User: What is the target, and where does the antibody sit on it?

Advisor: It is a bacterial acyl carrier protein, the small shuttle for growing fatty acid chains. The site is mostly helical, with an adjoining loop. All structures and binding effects here are computed, not measured.

User: The target sequence is: MNRDQIRSKIAELLGDITDNDDLALTDETTADDVDGWDSVNHVKLIVALESALKIRFDSDEITAPDNVGALVDLIAEKLPSA

The starting antibody Fv is: VH: QVQLQESGPGLVKPSETLSLTCTVSGGSISTGVYLWGWIRQPPGKGLEWIGSIFHSGMTSYNPSLKSRVTISVDTSKNQFSLKMNSMTAADTAVYYCARIEFDVDGESLNVRSVTFEYWGQGTLVTVSS VL: QSALTQPPSVSGAPGQRVAISCTGSSANIGAGNDVHWYQQLPRTAPKLLIYGNSNRPSGVPDRFSGSQSGTSASLVITGLQPEDEADYFCQSYDSSLNASVFGTGTKVTVL

Predicted starting complex, target first:
Amino acid sequence: MNRDQIRSKIAELLGDITDNDDLALTDETTADDVDGWDSVNHVKLIVALESALKIRFDSDEITAPDNVGALVDLIAEKLPSA
Amino acid sequence: QVQLQESGPGLVKPSETLSLTCTVSGGSISTGVYLWGWIRQPPGKGLEWIGSIFHSGMTSYNPSLKSRVTISVDTSKNQFSLKMNSMTAADTAVYYCARIEFDVDGESLNVRSVTFEYWGQGTLVTVSS
Amino acid sequence: QSALTQPPSVSGAPGQRVAISCTGSSANIGAGNDVHWYQQLPRTAPKLLIYGNSNRPSGVPDRFSGSQSGTSASLVITGLQPEDEADYFCQSYDSSLNASVFGTGTKVTVL
């Protein structure tokens, strides 16, 4: 998966979690920019990403990304041959 | 073992802002995936969760209080804080800080468990003119 | 659906059994969300007593037990001791309120 595909998956899952079908993300998007992206829904997003992409986040990685771009980079590091 | 201690003024005037700090010792606020929370108990009454924060700064608030509550964290001091605006007599309570363990069901994504593991001793805040 | 409902008080003589009910709804206990119990001794902070419906933290005597069924939970104290005189609160997450909710509290009196 390339970076655009990873970001689209994040938008899909986060949109489902926050009940926002039209969610659009950029690499600079932060949790503060998205209504409903609070600590609870962030954990749901992490769990959903682990399941959908067959990856695992370490506990110190769950809160590490400052924005969507950093989360995309972290996911890319965990994907096979990505 | 992690220990928590509340600090702040015991008396607040109506319409003013409450400011409390919780100091964590016996462990680092920056380790693990714990939430750090505030709970209050009006005298002789039950417990009400106010809100919680990750050490990263991400928060969740009780929707009934969200409009006037701000929780923040200072990891360099191993502390987190509560601000509550527009205080009234109804806000008179013992305020507790706590470490919270949080769990989400991997299949449904529902919040399965929220556990208030360790509590501070509490601090009484009275709202009086 | 608001707070979890508990009887205001229960009492028993030393050595007896008391049970504390905690009645919730389909949005909290009935959704399969864990029930936790806290003991609050007079003028002290609550202390975790039972977590995950039925588990005891280290240091909690086995005379305390918890259970959950349907939309309700129960805390049972067997072999009641004078030091068990306290307030007891159940707690669960409410998925419709997006908040942790506590029970109304039960005062246990040892006669």
């Amino acid at each position: 998966m390339n970076r655009d595909q990873i970001r689209s998956k994040i938008a899909e899952l986060l949109g489902d979690i926050t009940d926002n079908d039209d969610l659009a993300l950029t690499d600079e998007t932060t949790a503060d920019d998205v209504d409903g992206w609070d600590s609870v829904n962030h954990v749901k997003l992490i769990v959903a990403l682990e399941s959908a992409l067959k990856i695992r986040f370490d506990s110190d990685e769950i809160t590490a990304p400052d924005n969507v771009g950093a989360l995309v980079d972290l996911i890319a590091e965990k994907l096979p041959s990505a | 073992q992690v220990q928590l201690q509340e600090s702040g003024p015991g008396l607040v005037k109506p319409s003013e802002t409450l400011s409390l700090t919780c100091t964590v010792s016996g462990g680092s606020i920056s380790t693990g995936v714990y939430l750090w929370g505030w709970i209050r108990q009006p005298p002789g009454k039950g417990l009400e969760w106010i809100g919680s924060i990750f050490h990263s700064g991400m928060t969740s608030y009780n929707p009934s209080l969200k409009s006037r509550v701000t929780i923040s964290v200072d990891t360099s001091k191993n502390q987190f804080s509560l601000k509550m605006n527009s205080m009234t007599a109804a806000d008179t309570a013992v305020y507790y800080c706590a470490r919270i363990e949080f769990d989400v069901d991997g299949e449904s994504l529902n919040v399965r468990s929220v556990t208030f593991e360790y509590w501070g001793q509490g601090t009484l805040v009275t709202v009086s003119s | 659906q608001s707070a979890l409902t508990q009887p205001p008080s229960v009492s028993g003589a030393p050595g007896q059994r008391v049970a504390i009910s905690c009645t919730g709804s389909s949005a909290n206990i009935g959704a399969g969300n864990d029930v936790h119990w806290y003991q609050q001794l007079p003028r002290t902070a609550p202390k975790l007593l039972i977590y995950g419906n039925s588990n005891r933290p280290s240091g909690v005597p086995d005379r305390f037990s918890g259970s959950q069924s349907g939309t309700s939970a129960s805390l049972v104290i067997t072999g009641l001791q004078p030091e068990d005189e306290a307030d007891y609160f159940c707690q669960s997450y409410d998925s419709s309120l997006n908040a942790s909710v506590f029970g109304t509290g039960t005062k246990v009196t040892v006669l």

With heavy chain (HC) and light chain (LC) each numbered sequentially, what touches what?

Advisor: HC CDR-H2 lies across target Trp37 to Val43 and reaches Thr63. CDR-H3 covers target Ile17, Val40, Val43, Lys44, Val47 and Ala48, while CDR-H1 meets Ser59 and Ile62. Each mutant is compared with the parent sequence, meaning the best design so far.

User: What happens to predicted affinity when LC Tyr93→Pro is introduced?

Advisor: Predicted affinity rises, and this becomes the parent sequence. The CDR-L3 tyrosine only grazes target Val40, and proline makes no lasting contact. However, LC Asn98 gains hydrogen bonds to target Asn41 and Lys44, and HC Ser60 settles against Asp38, while HC Ser56 loses its packing on Thr63. Proline may help indirectly by shaping the loop.

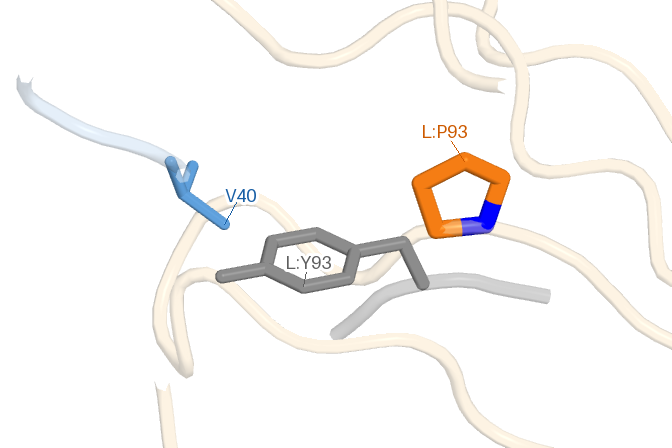
LC Tyr93→Pro beside target Val40, with the old side chain gray, the new one orange and target residues blue. These views use one predicted model apiece and draw its polar contacts as dashes; the text counts only contacts that most of the models share.

User: Is modelled binding gained or reduced with HC Phe54→Trp and Phe102→Leu?

Advisor: Reduced, in the prediction. HC Phe54 rests on target Ser39, Val43 and Thr63; tryptophan trades Ser39 for Ile62. HC Leu102 keeps phenylalanine's contacts with target Val40 and Val43. The larger ring at 54 may fit less well, but neither mutation is isolated.

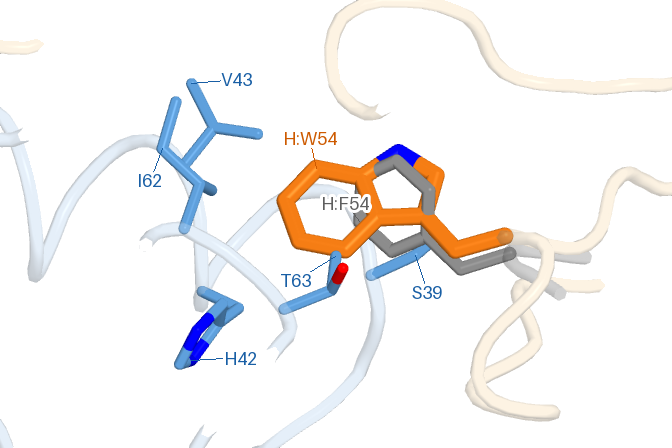
HC Phe54→Trp with target Ser39, His42, Val43, Ile62 and Thr63.

User: Summarise the binding consequence of HC Phe54→Leu, HC Ser60→Trp and LC Asn98→Ser.

Advisor: Greatly reduced predicted binding. No reliable pose emerges, so the new contacts are unknown. The mutant replaces the ring on target Val43, the serine beside Asp38 and the amide bonded to Asn41 and Lys44. Tryptophan could crowd the serine's place, but any of these might be responsible.

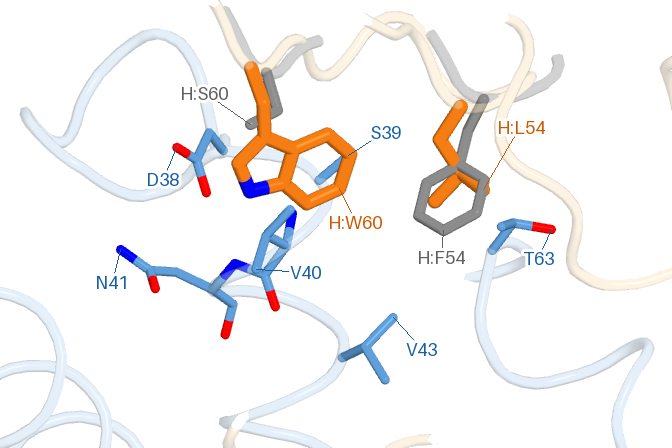
HC Ser60→Trp and Phe54→Leu laid onto the parent's pose, with target Asp38 to Asn41, Val43 and Thr63.

User: Can the LC Asn98→Tyr mutant out-bind the parent sequence?

Advisor: No, it is predicted to fall far short. Tyrosine lies against target Asp38 and Val40, giving up asparagine's hydrogen bonds to Asn41 and Lys44. Several HC contacts also rearrange. A compact amide seems to suit those polar partners better than a bulky ring.

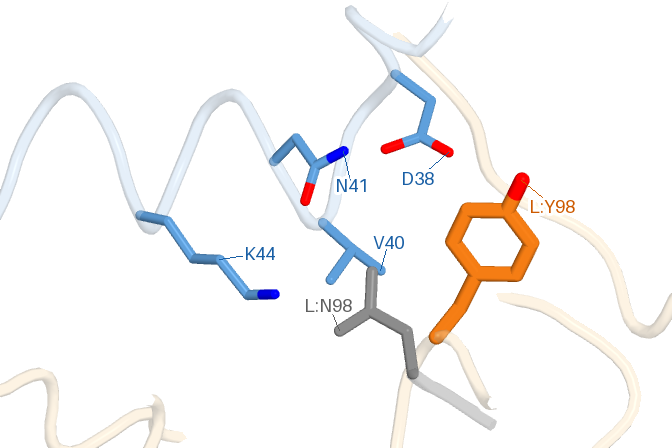
LC Asn98→Tyr with target Asp38, Val40, Asn41 and Lys44.

User: What happens to affinity with HC Val33→Pro and Val104→Asp?

Advisor: Computed affinity falls sharply. Proline keeps valine's contacts with target Ser59 and Ile62. Aspartate, though, abandons the patch of target Val43, Lys44 and Val47 that HC Val104 covers, and HC Leu109 leaves Ile17 and Val47. A charge on this largely nonpolar surface is the likelier cause, though proline could contribute.

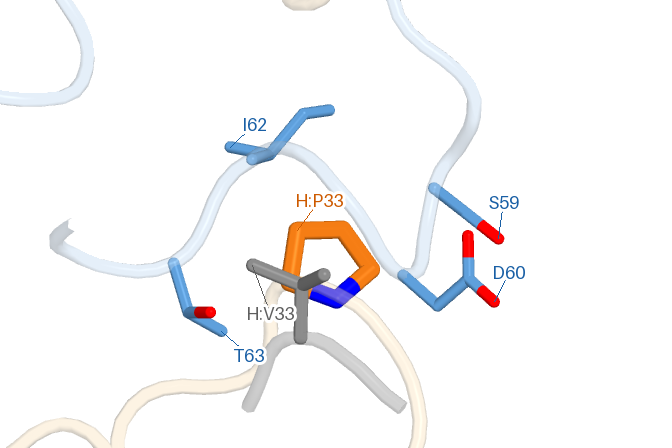
HC Val33→Pro with target Ser59, Asp60, Ile62 and Thr63.

User: Is binding gained or reduced with HC Thr59→Ser and Phe102→Ile?

Advisor: Gained, according to the model, and both mutations join the parent sequence. HC residue 59 bonds to target Ser39 backbone to backbone, which serine preserves. HC Ile102 keeps target Val43 but releases Val40, and HC Ser60 adds a hydrogen bond to Asp38. That bond may help, but the credit cannot be divided here.

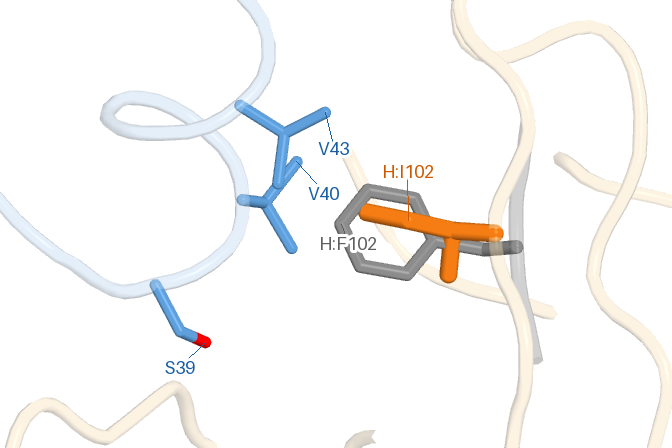
HC Phe102→Ile with target Ser39, Val40 and Val43.

User: What is the binding consequence of HC Phe54→Asn with Ser60→Gln?

Advisor: Reduced binding is predicted. HC Asn54 only brushes target Ser39, losing the ring's hold on Val43 and Thr63. HC Gln60 touches target Asp38 and Val40 but lacks serine's hydrogen bonds to Asp38, Ser39 and the Ser39 and Val40 backbone. Either loss could matter, and new contacts with target Ala64 apparently do not compensate.

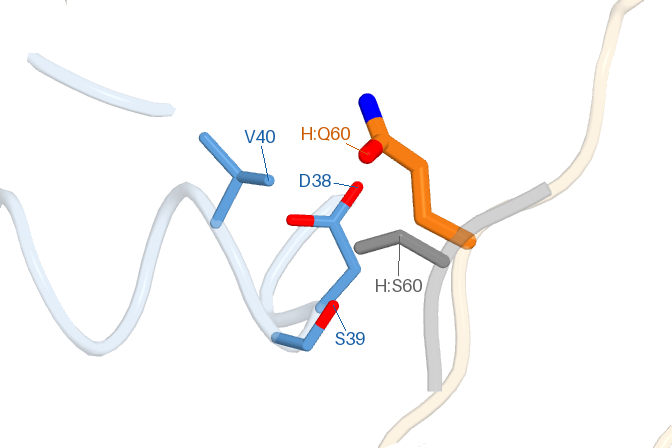
HC Ser60→Gln with target Asp38, Ser39 and Val40.

User: Can a mutant with HC Val33→Gly, Leu35→Glu and Ser56→Asn beat the parent sequence?

Advisor: Yes, it is predicted to, and all three carry forward. HC Gly33 gives up most contact with target Ser59, while the neighbouring HC Gly32 backbone gains a hydrogen bond to Asp60. HC Glu35 bonds to target Ser39, which leucine only skims. HC Asn56 lies against target Thr63 and bonds to its backbone, where serine hardly reaches. These gains seem to outweigh losing the HC Ser60 bond to Asp38 and the HC Ile102 contact with Val43.

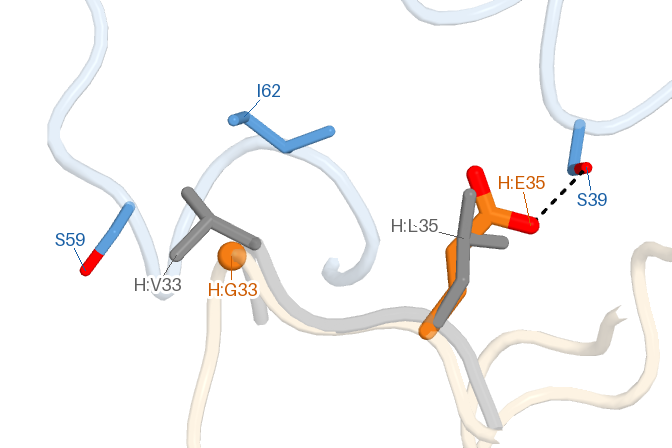
HC Val33→Gly and Leu35→Glu with target Ser39, Ser59 and Ile62.

User: How does affinity respond to HC Asn56→Tyr and Gly106→Tyr?

Advisor: Predicted affinity drops steeply. HC Tyr56 rests on target Thr63 and Ala64 without the backbone bond, and Thr63 also loses its hydrogen bond to HC His55 and its contact with HC Phe54. HC Tyr106, like glycine, scarcely touches target Val47 and Ser51. The disruption around Thr63 looks the more likely cause.

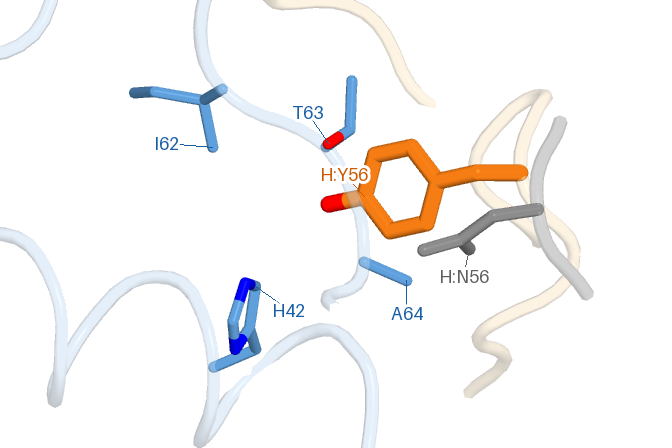
HC Asn56→Tyr with target His42, Ile62, Thr63 and Ala64.

User: Is binding gained or reduced with HC Thr31→Glu, Glu35→His and Val104→Tyr?

Advisor: Heavily reduced, the model suggests, with no dependable pose. In the parent sequence, HC Thr31 grazes target Asp60, HC Glu35 bonds to Ser39, and HC Val104 covers Val43, Lys44 and Val47. Charge repulsion at 31 or crowding at 104 is plausible, but there are no new contacts to check.

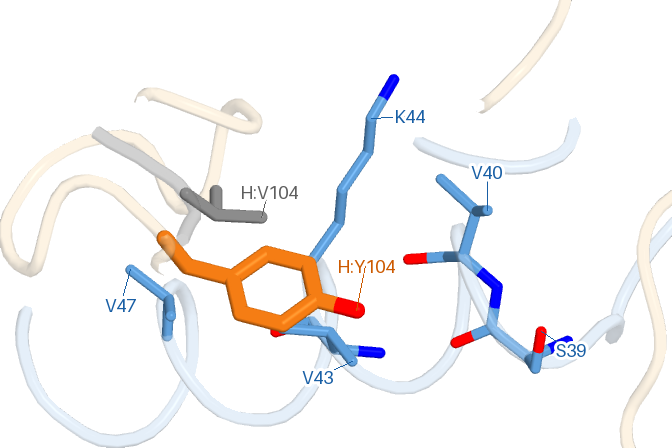
HC Val104→Tyr laid onto the parent's pose, with target Ser39, Val40, Val43, Lys44 and Val47.

User: Summarise the effect on binding of HC Gly32→Glu, HC Asn56→Val and LC Asn98→Thr.

Advisor: Weaker modelled binding. HC Glu32 trades the backbone bond to target Asp60 for packing on Ser59 and Asp60 and a bond to Thr63. HC Val56 touches target Thr63 without bonding, and the HC His55 bond disappears. LC Thr98 loses the bonds to target Asn41 and Lys44. The net loss of hydrogen bonds probably explains the decline.

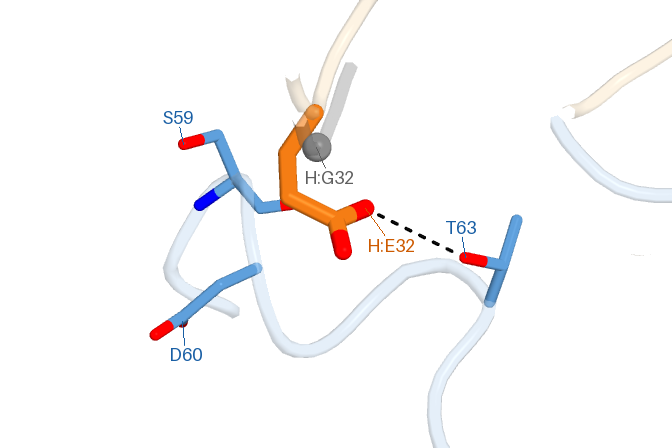
HC Gly32→Glu with target Ser59, Asp60 and Thr63.

User: Can HC Phe54→Gln with His55→Phe out-bind the parent sequence?

Advisor: No, its computed binding is far weaker. HC Gln54 bonds to the target Ala64 backbone but leaves Val43. HC Phe55 still touches target Thr63 but cannot replace histidine's hydrogen bond. HC Asn56 switches its bond from target Thr63 to Ala64, and HC Gly32 releases Asp60. The pair seems to put polar and nonpolar groups the wrong way round.

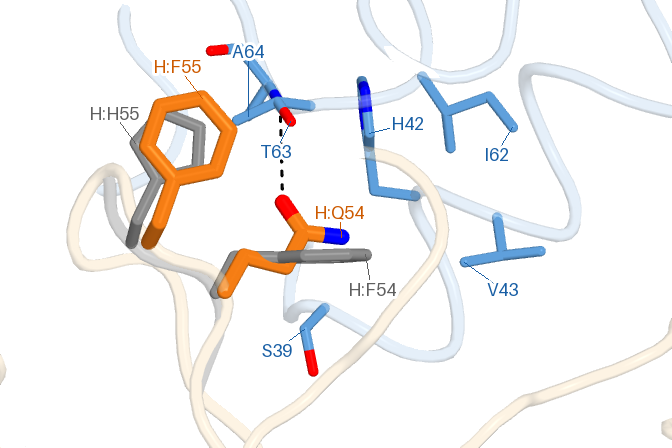
HC Phe54→Gln and His55→Phe with target Ser39, His42, Val43 and Ile62 to Ala64.

User: What happens to affinity when HC Glu35→Tyr and Val104→Glu are introduced?

Advisor: Predicted affinity falls a long way, and the pose shifts. HC Tyr35 bonds to the target Ser39 backbone and touches Val43. HC Glu104 leaves valine's patch, bonding to target Arg56 and Ser59 but landing near Asp58, a like charge. HC Phe54 also loses target Val43. New hydrogen bonds appear to be poor compensation for the displaced packing.

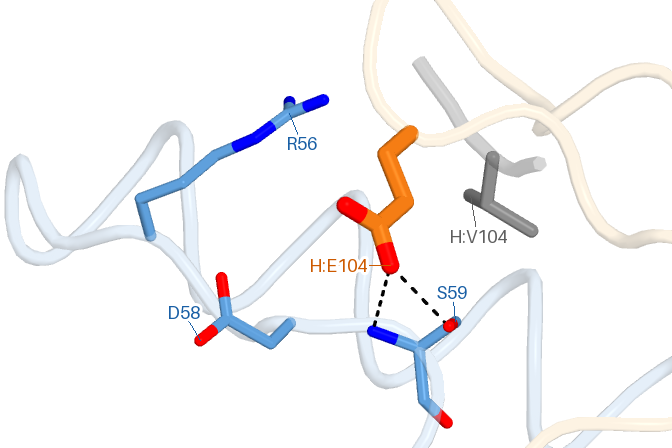
HC Val104→Glu with target Arg56, Asp58 and Ser59, the parent laid onto the mutant's pose.

User: Is binding gained or reduced with HC Ile102→Phe alone?

Advisor: Neither; predicted binding is about unchanged, so isoleucine stays. Phenylalanine sits against target Val40, which isoleucine now barely reaches, without evident benefit. This hints that the earlier gain owes more to HC Thr59→Ser, although the background now differs.

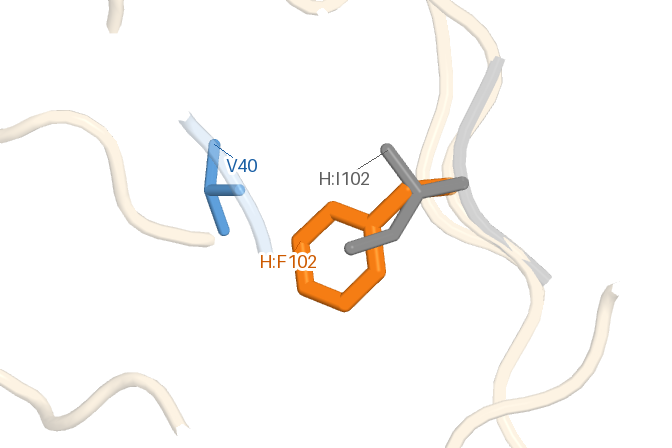
HC Ile102→Phe beside target Val40.

User: And the binding consequence of HC Glu35→Leu?

Advisor: Essentially unaltered binding is expected, and glutamate stays. Leucine loses the hydrogen bond to target Ser39, but HC Ser60 regains its bond to Asp38 and HC Ile102 returns to Val43, perhaps balancing it. So HC Gly33, Asn56 or both probably account for the gain when they arrive with Glu35.

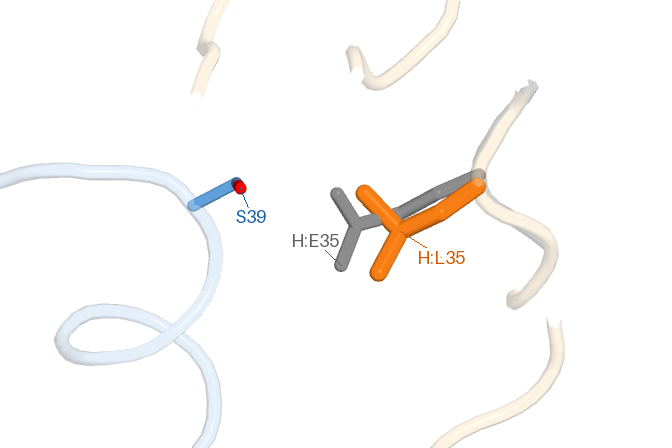
HC Glu35→Leu beside target Ser39.

User: Can a mutant with HC Gly33→Arg, Val104→Ser and Asp105→Asn outdo the parent sequence?

Advisor: No, it trails badly in the prediction. HC Arg33 leans on target Ser59, but HC Gly32 loses its bond to Asp60. HC Ser104 and Asn105 make no stable contact, where valine covers its patch and aspartate skims target Val47. HC Leu109 also leaves target Val47 and Ala48. CDR-H3 seems to lose its nonpolar grip, though arginine may share the blame.

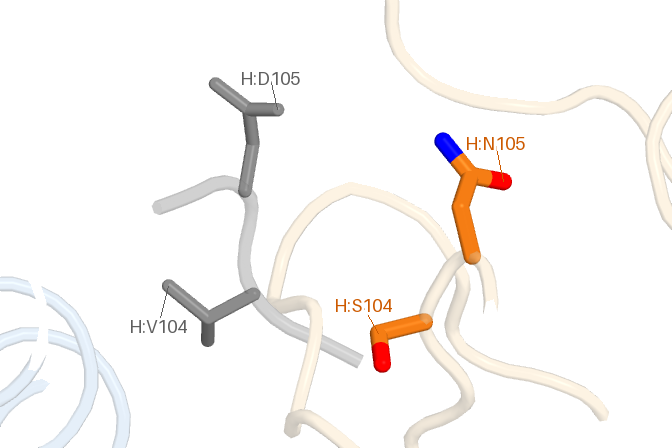
HC Val104→Ser and Asp105→Asn, with the parent laid onto the mutant's pose.

User: What happens to affinity with HC Asn56→Leu?

Advisor: Modelled affinity falls sharply. Leucine is about asparagine's size but cannot make its hydrogen bond to the target Thr63 backbone, and only grazes Thr63 and Ala64. The HC His55 bond vanishes too, as with tyrosine and valine here. This single mutation suggests that the amide supports both bonds.

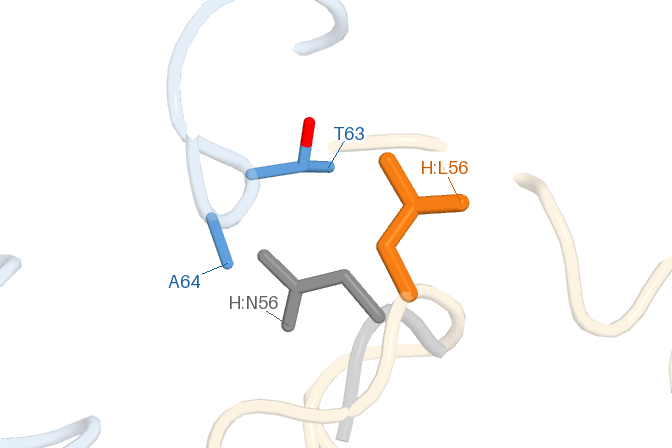
HC Asn56→Leu with target Thr63 and Ala64.

User: Which design is best overall?

Advisor: The one combining LC Tyr93→Pro with HC Val33→Gly, Leu35→Glu, Ser56→Asn, Thr59→Ser and Phe102→Ile. It is predicted to bind far better than the starting antibody, with a confidently modelled interface.

Its sequence is: VH: QVQLQESGPGLVKPSETLSLTCTVSGGSISTGGYEWGWIRQPPGKGLEWIGSIFHNGMSSYNPSLKSRVTISVDTSKNQFSLKMNSMTAADTAVYYCARIEIDVDGESLNVRSVTFEYWGQGTLVTVSS VL: QSALTQPPSVSGAPGQRVAISCTGSSANIGAGNDVHWYQQLPRTAPKLLIYGNSNRPSGVPDRFSGSQSGTSASLVITGLQPEDEADYFCQSPDSSLNASVFGTGTKVTVL

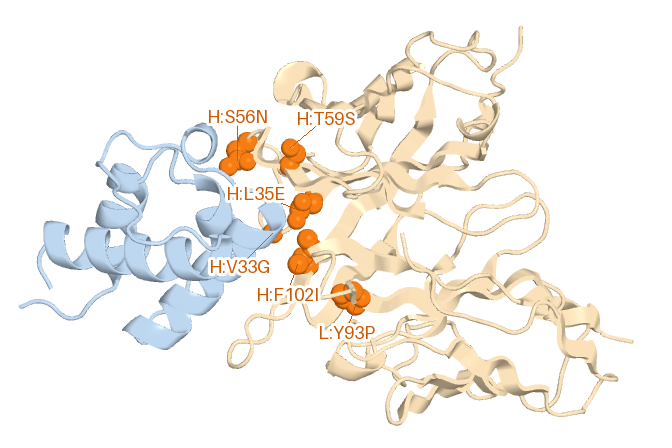
The final complex, with the target pale blue, the binder pale orange and side chains that differ from the start as orange spheres.

User: What does this target want from a binder?

Advisor: The predictions favor nonpolar packing bordered by compact hydrogen-bonding groups. Single mutations give the clearest support for asparagine at HC 56, against target Thr63, and at LC 98, against Asn41 and Lys44, and for proline over tyrosine at LC 93.

Combined mutants also point to HC Phe54 on target Val43, Val104 on Val43, Lys44 and Val47, His55 at Thr63, and a small Ser60 at Asp38 to Val40. The best model further has HC Leu109 on target Val47 and Ala48, Met58 on Asp38, Ser39 and His42, and backbone bonds from HC Gly32 to Asp60 and HC Ser59 to Ser39. HC 35 accepts glutamate or leucine, and HC 102 isoleucine or phenylalanine.

The predictions argue against charged, polar or bulky replacements at HC 104, larger side chains at HC 60, replacing the HC 54 phenylalanine, and trading either asparagine's hydrogen bonds for packing alone.